Mutating an antibody Fv against a DUF1007 family protein

The target was a DUF1007 family protein from Rhodospirillales, possibly a single domain of it, with this sequence: MIRRFAAITLALSCLVAAQPAAAHPHVFIDNRVTFVFDGGKVTALRLHWVFDEIFSDSLLGQFDADGDGTFDKLESGAVGEGVLPNLQMFNYFTYIWIDGKQLDPIKPTDFIASADDARMVTFQMKVPLPQPVDPRTAAVAAEIYDREYYVQVDLAQQDPVLLENADGVPCSTMVRDDTESAYFGGVIIPQEISLQCRQ

The starting design was an antibody Fv with these heavy-chain and light-chain variable domains: VH: EVKLEESGGGLVQPGGSMKLSCAASGFTFSRHGMNWVRQSPEKGLEWVAEIKSKLENYAIYYAESVKERFTILRDDSKSSVYLQMNSLRAEDTGIYYCSRLPPGFIFLDQKGGAVWGAGTTVTVSS VL: DIQMTQSPTSLSASVGETVTITCRTSENVILLVTWYQQKQGKSPQVLVYNANNLMDGVPSRFSGSGSGTQYSLKINSLQPEDFGTYYCQHNFDPPVTFGGGTKLEIK

Here is the predicted structure of the unmutated complex.
Amino acid sequence: MIRRFAAITLALSCLVAAQPAAAHPHVFIDNRVTFVFDGGKVTALRLHWVFDEIFSDSLLGQFDADGDGTFDKLESGAVGEGVLPNLQMFNYFTYIWIDGKQLDPIKPTDFIASADDARMVTFQMKVPLPQPVDPRTAAVAAEIYDREYYVQVDLAQQDPVLLENADGVPCSTMVRDDTESAYFGGVIIPQEISLQCRQ
Amino acid sequence: EVKLEESGGGLVQPGGSMKLSCAASGFTFSRHGMNWVRQSPEKGLEWVAEIKSKLENYAIYYAESVKERFTILRDDSKSSVYLQMNSLRAEDTGIYYCSRLPPGFIFLDQKGGAVWGAGTTVTVSS
Amino acid sequence: DIQMTQSPTSLSASVGETVTITCRTSENVILLVTWYQQKQGKSPQVLVYNANNLMDGVPSRFSGSGSGTQYSLKINSLQPEDFGTYYCQHNFDPPVTFGGGTKLEIK
């Protein structure tokens, strides 16, 4: 019994060392999503991703050619050319549902990479819908997450979901935990973003 | 030109000690994790140790076969990484490469990223 | 530790043939697989990174593929300069491990 308690103490040390690193992410994204309206209908989602300090430094090290700690228009274009083909293999971490039907494929546009004074890198991109969607008559939902959990995507604490050009549209944003899609033994729970509108 | 240059190899008796050095040039050394990889005819390529960058708090990882006998160190001011090898065994014999291995995330990629030195030979023999 | 099981261990083929080298991982490594070519007396050189991205300057007859736990390097229309030893490697998490190698001999 005493040796089993000592082995439990050693096993706790070994369990910490033996914990699979595959259960923790390597990159963190602080995500903000905007529903883009035109004429009372949703035409696109706009994604705003702020990367963690380590990944941000790697992006600056690779793409900040003049070393000024930010991206000009040419450097932003080079970032897009360098990362978007690889992101496509992960569906840009973006899953959009119109009346329960997943939009597939998606093709982000208007990619912009930037960095702030703290050297935190931001990606902004637009995901157009194939047709404008009236959110009063069709359910619009999205989830932004990595199914492999190599990247952790969290909604921003301030203004996580916004509306653009939605004057007079009787819609509000909703966020819920999609526990039905939990994976890695329930450790990873995607967040669903949606619109709720009055008729 | 990106270069890695190992030194410090040679002949050593079992139970002995040896320190390998690696000098880096042509890239921002302090931003990269650095690795030692060894090669023998019996085992092929075998990863030995890694030391992460300053941003990752210089985290250190060892292969189980060398743990507690080898110590990896870096000096960012000299753009250098070292491998202190103690209690050497015959199975430690091989060519030791200093390497900047490919990064661990696929959509941030420095076009393969990997750089290897020419290697330094360590022979552990009576 | 993630095991990398590389096959075949050795391979003989004629110029102009197509060969495939496979690497099976004991866990999902999320495309973080690198393929190396090593010529005798030289250090390894990257051919393919992140499973399917060809290193600049590597001939287009080389290609990588796979996902999850199964990865392949394909060499179309073998040339005399392609003989040597090929290794796969994961760089998902420490310890980083290598496949056992494939010695490719040209007849």

Residues are numbered sequentially along each chain, not by an antibody convention. None of these antibodies was made or assayed, so every structure and binding effect described here is a prediction.

The site centred on a hydrophobic patch of the target that included Val27, Phe51, Phe55, Leu59, Leu87, Phe90 and Phe93. CDR-H3 lay across it, presenting heavy-chain Phe105, Ile106, Phe107 and Leu108. To one side, heavy-chain Arg31 formed a salt bridge with target Asp57, while heavy-chain Leu55 and Glu56 rested against target Ile54. To the other, the light chain met target His26, Met89, Phe90, Glu148 and Tyr150. Each step mutated the working design, meaning the best one so far, and was judged against it.

The first step paired heavy-chain G104V with F105Y and was predicted to improve binding. Val104 kept the backbone hydrogen bond that glycine had made to target Tyr150. Tyr105 packed against target Val27 and Phe55, as the phenylalanine had, and added both packing and a hydrogen bond with Ser58. Nearby, heavy-chain Phe107 picked up target Val151. Tyrosine plausibly suits a spot where hydrophobic surface borders a serine, and valine may have steadied the loop, but this step could not divide the credit. Both mutations entered the working design.

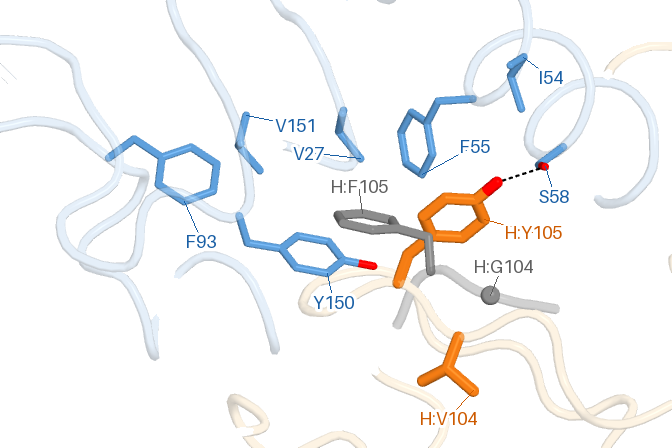
Heavy-chain G104V and F105Y near target Val27, Phe55, Ser58 and Tyr150, with old side chains in gray, new ones in orange and target residues in blue. These views use one predicted model apiece and draw its polar contacts as dashes; only those that persist from model to model count as bonds in the text.

Heavy-chain I106V was predicted to be neutral. Although a carbon shorter, valine touched the same target residues, Phe90 and Tyr150. Heavy-chain Phe107 exchanged target Val83 for Val27, and heavy-chain Tyr105 lost its hydrogen bond to Ser58. The extra bulk of isoleucine apparently contributed little here, and the working design stayed as it was.

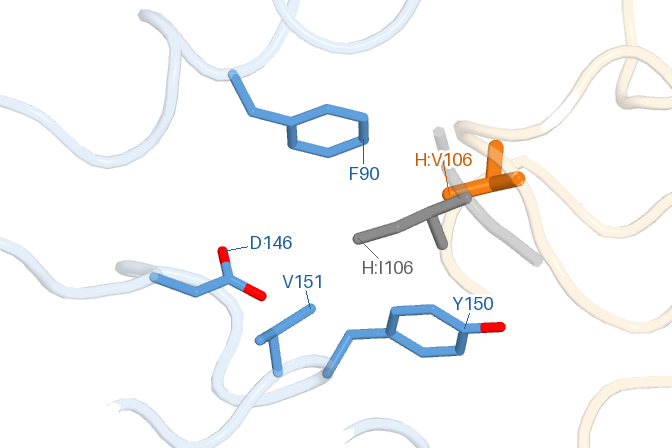
Heavy-chain I106V beside target Phe90 and Tyr150.

Together, heavy-chain V104T and L108V were predicted to impair binding. Thr104 preserved the backbone bond to target Tyr150. Val108 still met target Phe55 and Leu59, but touched Val83 where leucine had reached Phe63. Heavy-chain Gln110 gained contacts with target Ser58 and Gln62, while the Tyr105 bond to Ser58 disappeared, as did the packing of light-chain Phe92 on Tyr150. The shorter residue at 108 may have filled its hydrophobic niche less well, though the polar threonine could also have been responsible. Neither was kept.

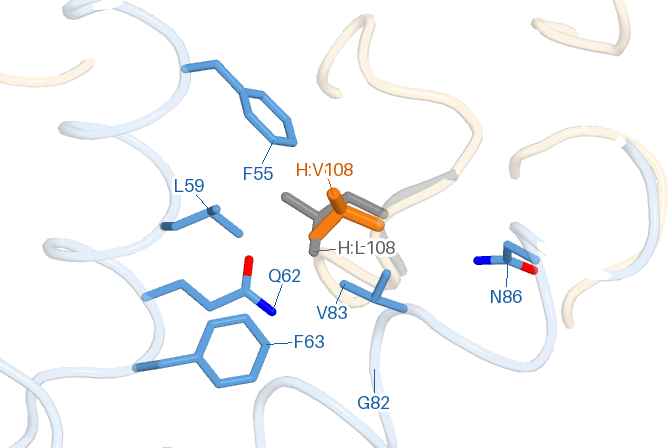
Heavy-chain L108V among target Phe55, Leu59, Phe63 and Val83.

With heavy-chain I106P, binding was predicted to improve. Proline lay against target Phe90 and Tyr150 just as isoleucine had, so the contact changes were among its neighbours. Heavy-chain Phe107 gained target Val27 and Phe90 while giving up Phe51 and Val83, and heavy-chain Tyr105 stopped packing on Ser58. Proline restricts the backbone, and its ring sits well against aromatic faces. Since valine had offered no advantage, I would attribute the gain to loop shape more than to reduced size. Pro106 was carried forward.

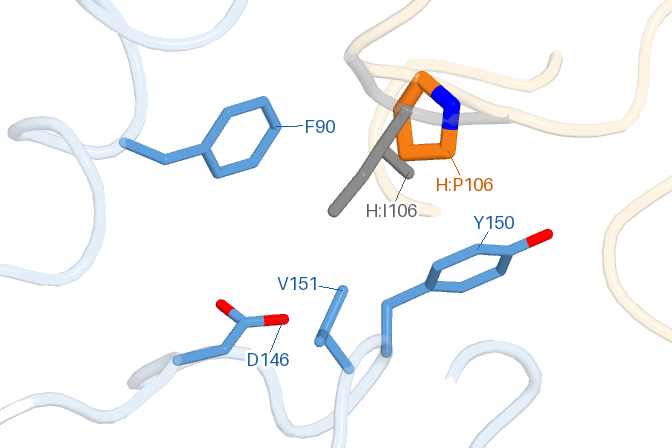
Heavy-chain I106P next to target Phe90, Tyr150 and Val151.

Heavy-chain Y105F, a return to the original residue, was predicted to be harmful. Phenylalanine retained target Val27 and Phe55 and even added packing on Ser58, so the contacts alone did not explain the result. The only chemical difference was the hydroxyl, which may matter because it can hydrogen-bond to Ser58, although that bond came and went between models. This step did isolate a preference for tyrosine, and Tyr105 remained.

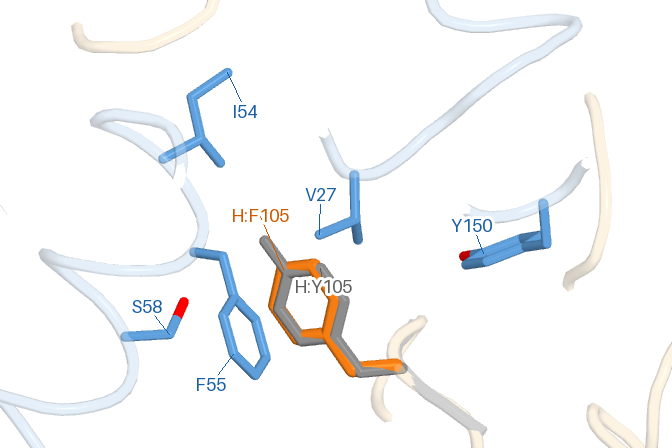
Heavy-chain Y105F near target Val27, Phe55 and Ser58.

The next mutation, heavy-chain D109Q, was predicted to be helpful. Aspartate had made a backbone hydrogen bond to target Gln62 and a backbone-to-backbone bond with Gly82. Glutamine kept both, packed against Gly82 and added a hydrogen bond to Asn86. Its longer, neutral side chain probably fitted better along this helix, and losing a negative charge near target Glu81 may also have helped. The working design took on Gln109.

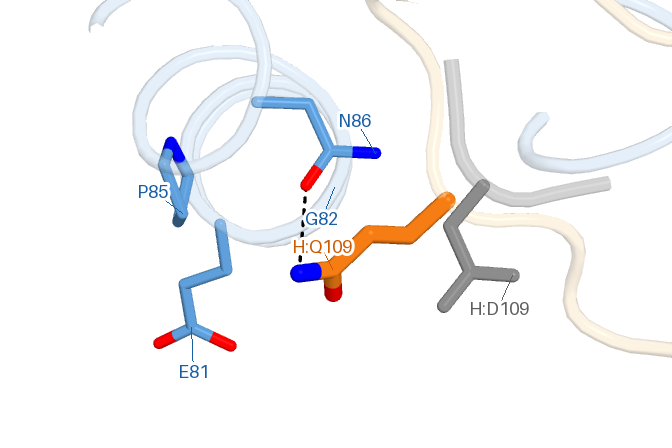
Heavy-chain D109Q alongside target Glu81, Gly82, Pro85 and Asn86.

Combining heavy-chain P106I and Q109N was predicted to impair binding severely. Ile106 still touched target Phe90 and Tyr150, but heavy-chain Phe107 went back to Phe51 and Val83 at the expense of Val27 and Phe90. Asn109 held the bonds to target Gln62 and Asn86, yet lost both the packing and the backbone bond at Gly82. Isoleucine had already fared worse than proline, so it probably accounted for part of the decline. The shorter amide may have added to it, but was never tried alone. The pair was discarded.

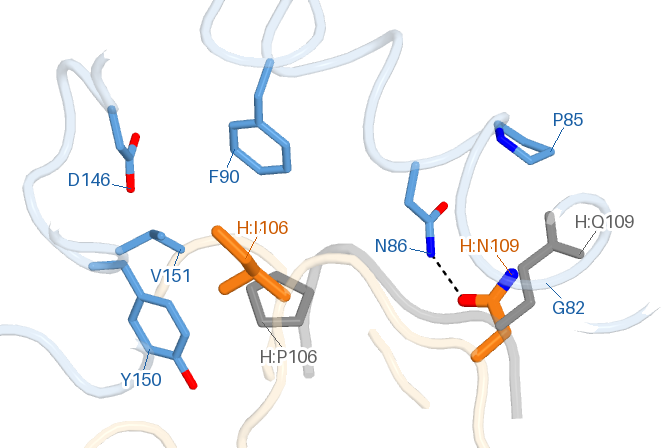
Heavy-chain P106I and Q109N with target Gly82, Asn86, Phe90 and Tyr150.

Light-chain N91H, in CDR-L3, was predicted to be very harmful. Neither asparagine nor histidine made a consistent contact with the target, which left the interface contacts with no explanation to offer. This position usually lies close to the heavy chain, and a bulkier ring might have disturbed the support for the binding loops. Asn91 was retained.

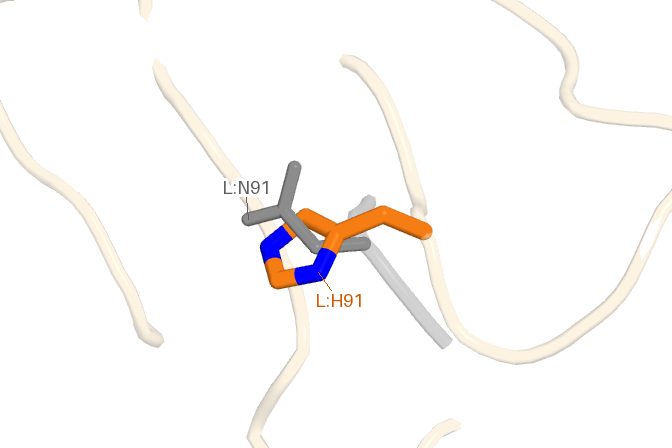
Light-chain N91H, with no target residue near enough to be drawn.

Heavy-chain G112K was predicted to improve binding. Glycine had no stable contact with the target, whereas lysine formed a hydrogen bond to the backbone of target Gly61. Heavy-chain Phe107 also regained target Phe51, although the backbone bond from heavy-chain Val104 to Tyr150 was lost. A long side chain ending in an amine is well suited to reaching an exposed carbonyl, and positive charge may be welcome on this generally acidic target. Lys112 joined the working design.

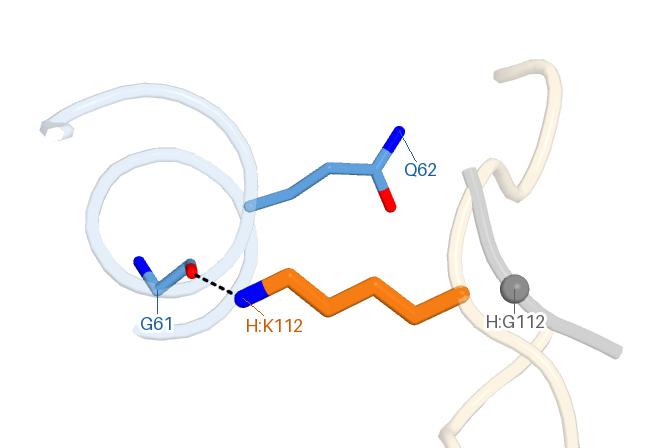
Heavy-chain G112K beside target Gly61 and Gln62.

For light-chain D93E, the prediction was no real change in binding. Aspartate had hydrogen-bonded to target His26, while the longer glutamate only grazed it. That bond at the edge of the site seemed to be worth little, and the mutation was not adopted.

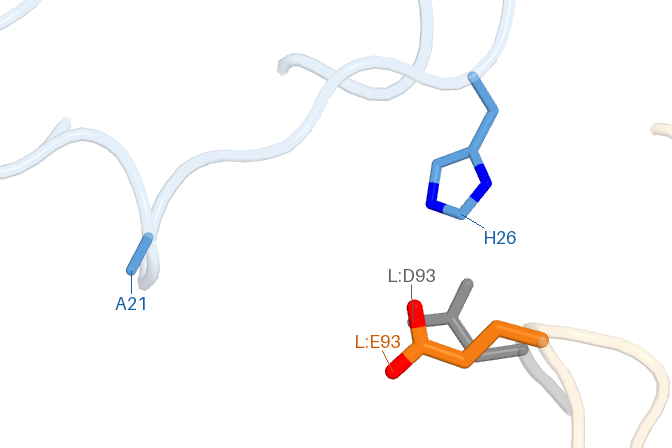
Light-chain D93E near target Ala21 and His26.

Its neighbour came next, and light-chain F92S was predicted to be harmless. Phenylalanine had packed against target Tyr150, and serine replaced that with just a glancing contact at His26. An entire aromatic ring thus appeared dispensable, perhaps because several other antibody residues already surrounded Tyr150. With nothing gained, Phe92 stayed.

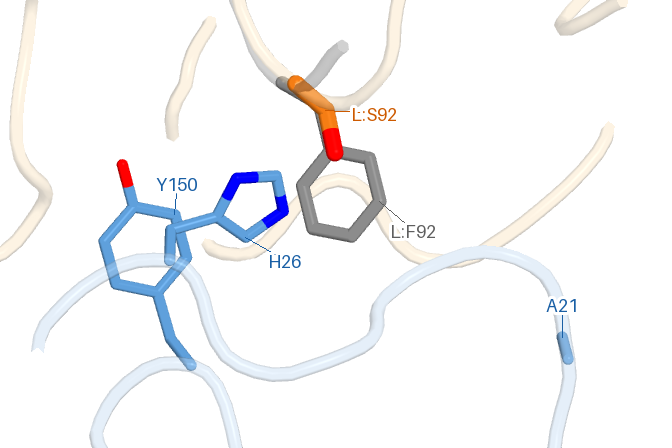
Light-chain F92S with target His26 and Tyr150.

Heavy-chain R31K, in CDR-H1, left predicted binding about the same. Lysine reproduced the salt bridge to target Asp57 and, like arginine, sat close to the positive charge of target Arg119. The swap preserved both the attraction and the possible repulsion, which would account for the even result. Arg31 was left in place.

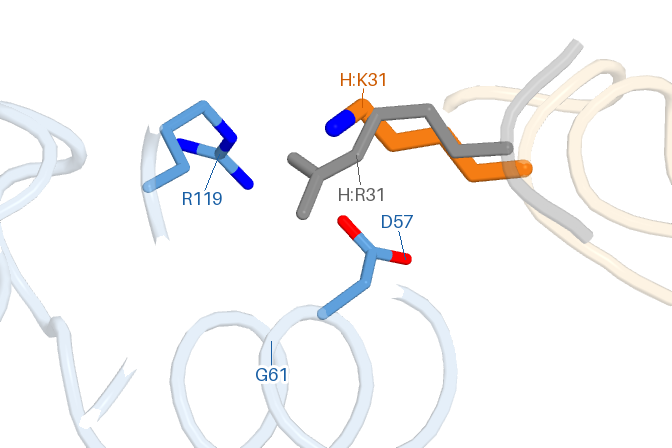
Heavy-chain R31K near target Asp57 and Arg119.

The double mutation of light-chain F92I and D93G was predicted to be neutral. Ile92 gave up the packing on target Tyr150 but made a backbone hydrogen bond to His26, while Gly93 had no lasting contact. In the heavy chain, Phe107 gained target Tyr150 and Gln109 lost its backbone bond to Gln62. Taken with the single mutations at 92 and 93, this suggested a tolerant stretch of CDR-L3. The working design was unchanged.

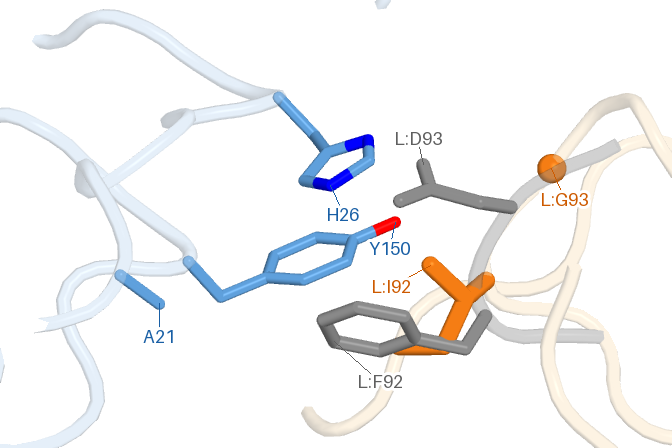
Light-chain F92I and D93G with target Ala21, His26 and Tyr150.

Heavy-chain K111Q was predicted to impair binding greatly. Lysine had lain against target Gln62, which glutamine scarcely reached. Heavy-chain Lys112 also lost its bond to the Gly61 backbone, and heavy-chain Phe107 lost Phe51. New contacts from heavy-chain Val104 and Phe107 to target Tyr150 evidently did not compensate. Lys111 may hold this part of the loop against the helix, helping its neighbour reach Gly61, and its charge may count as well. It was kept.

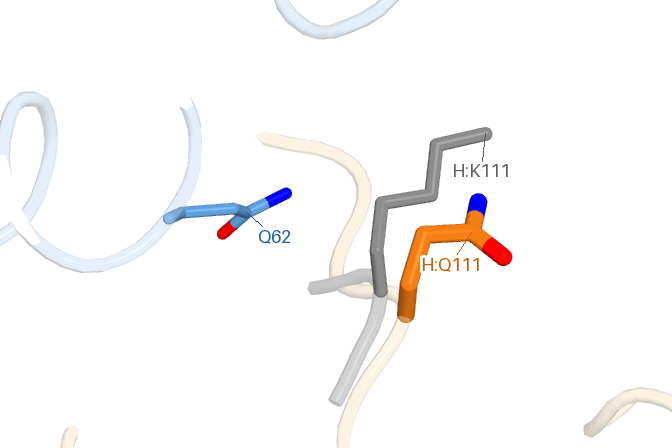
Heavy-chain K111Q next to target Gln62.

In CDR-L1, light-chain L31M was predicted to be harmless. Leucine had packed on target Met89, and the more flexible methionine made only marginal contact there. Close packing at this spot was apparently not essential, but the mutation brought no benefit and was set aside.

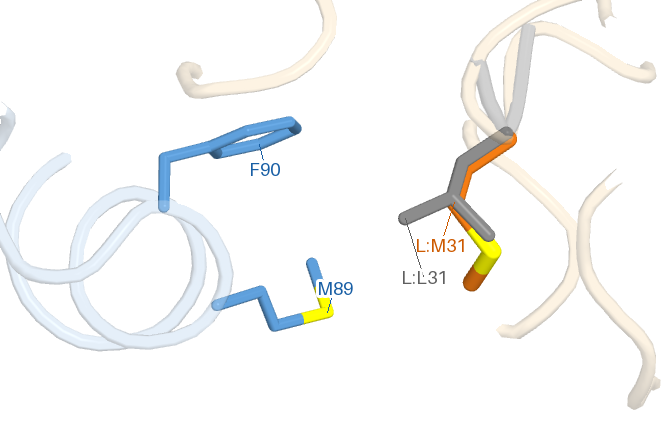
Light-chain L31M by target Met89 and Phe90.

One residue along, light-chain L32F was predicted to be strongly harmful. Both side chains packed on target Tyr150, but with phenylalanine, light-chain Asn28 lost its hydrogen bond to Glu148 and light-chain Ile30 lost Phe90. Heavy-chain Tyr105 also stopped packing on target Ser58, while heavy-chain Phe107 gained Asn86. The larger ring probably crowded the space beside Tyr150 and shifted CDR-L1 away from its other partners. Leu32 was retained.

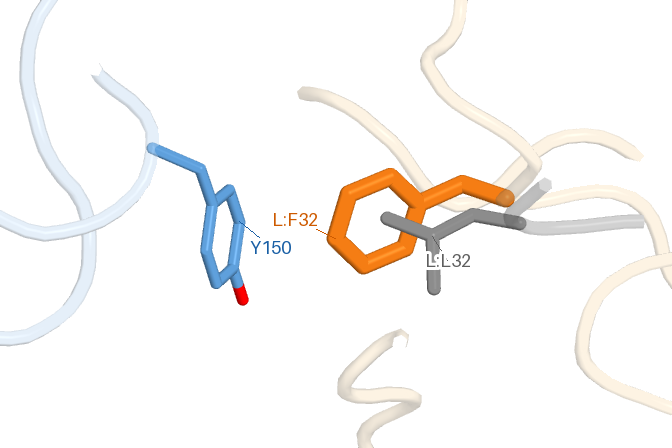
Light-chain L32F against target Tyr150.

The best design overall carried heavy-chain G104V, F105Y, I106P, D109Q and G112K, all in CDR-H3, with the light chain unaltered. It was predicted to bind far better than the starting Fv, and its interface was modelled with confidence. In that model, target Asn86 took its hydrogen bond from light-chain Asn53 instead of heavy-chain Gln109. The final sequences were: VH: EVKLEESGGGLVQPGGSMKLSCAASGFTFSRHGMNWVRQSPEKGLEWVAEIKSKLENYAIYYAESVKERFTILRDDSKSSVYLQMNSLRAEDTGIYYCSRLPPVYPFLQQKKGAVWGAGTTVTVSS VL: DIQMTQSPTSLSASVGETVTITCRTSENVILLVTWYQQKQGKSPQVLVYNANNLMDGVPSRFSGSGSGTQYSLKINSLQPEDFGTYYCQHNFDPPVTFGGGTKLEIK

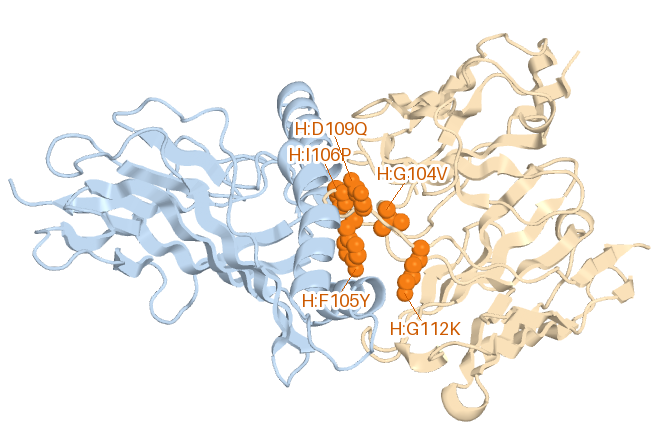
The whole final complex, with the target in pale blue, the antibody in pale orange and the side chains that differ from the start as orange spheres.

For this target, the predictions favor a CDR-H3 that fills the hydrophobic patch and secures its rim with polar contacts. In the heavy chain, that means tyrosine at 105 beside target Phe55 and Ser58, and proline at 106 against Phe90 and Tyr150. Phe107, which was never mutated, occupies the middle of the patch, with Leu108 against target Phe55, Leu59 and Phe63. The rim favors long side chains: glutamine at 109 along target Gly82, and lysines at 111 and 112 by Gln62 and Gly61. Valine at 104 was never assessed alone, and either arginine or lysine at heavy-chain 31 can pair with target Asp57.

In the light chain, the predictions favor leucine at 32 against target Tyr150 and asparagine at 91, while positions 31, 92 and 93 accepted the substitutions tried. They argue against bulkier rings at light-chain 32 and 91, against removing the hydroxyl of heavy-chain Tyr105 or the proline at 106, and against replacing heavy-chain Lys111 with glutamine. Shortening heavy-chain 108 or 109 also looks unfavorable, though that evidence came only from paired mutations.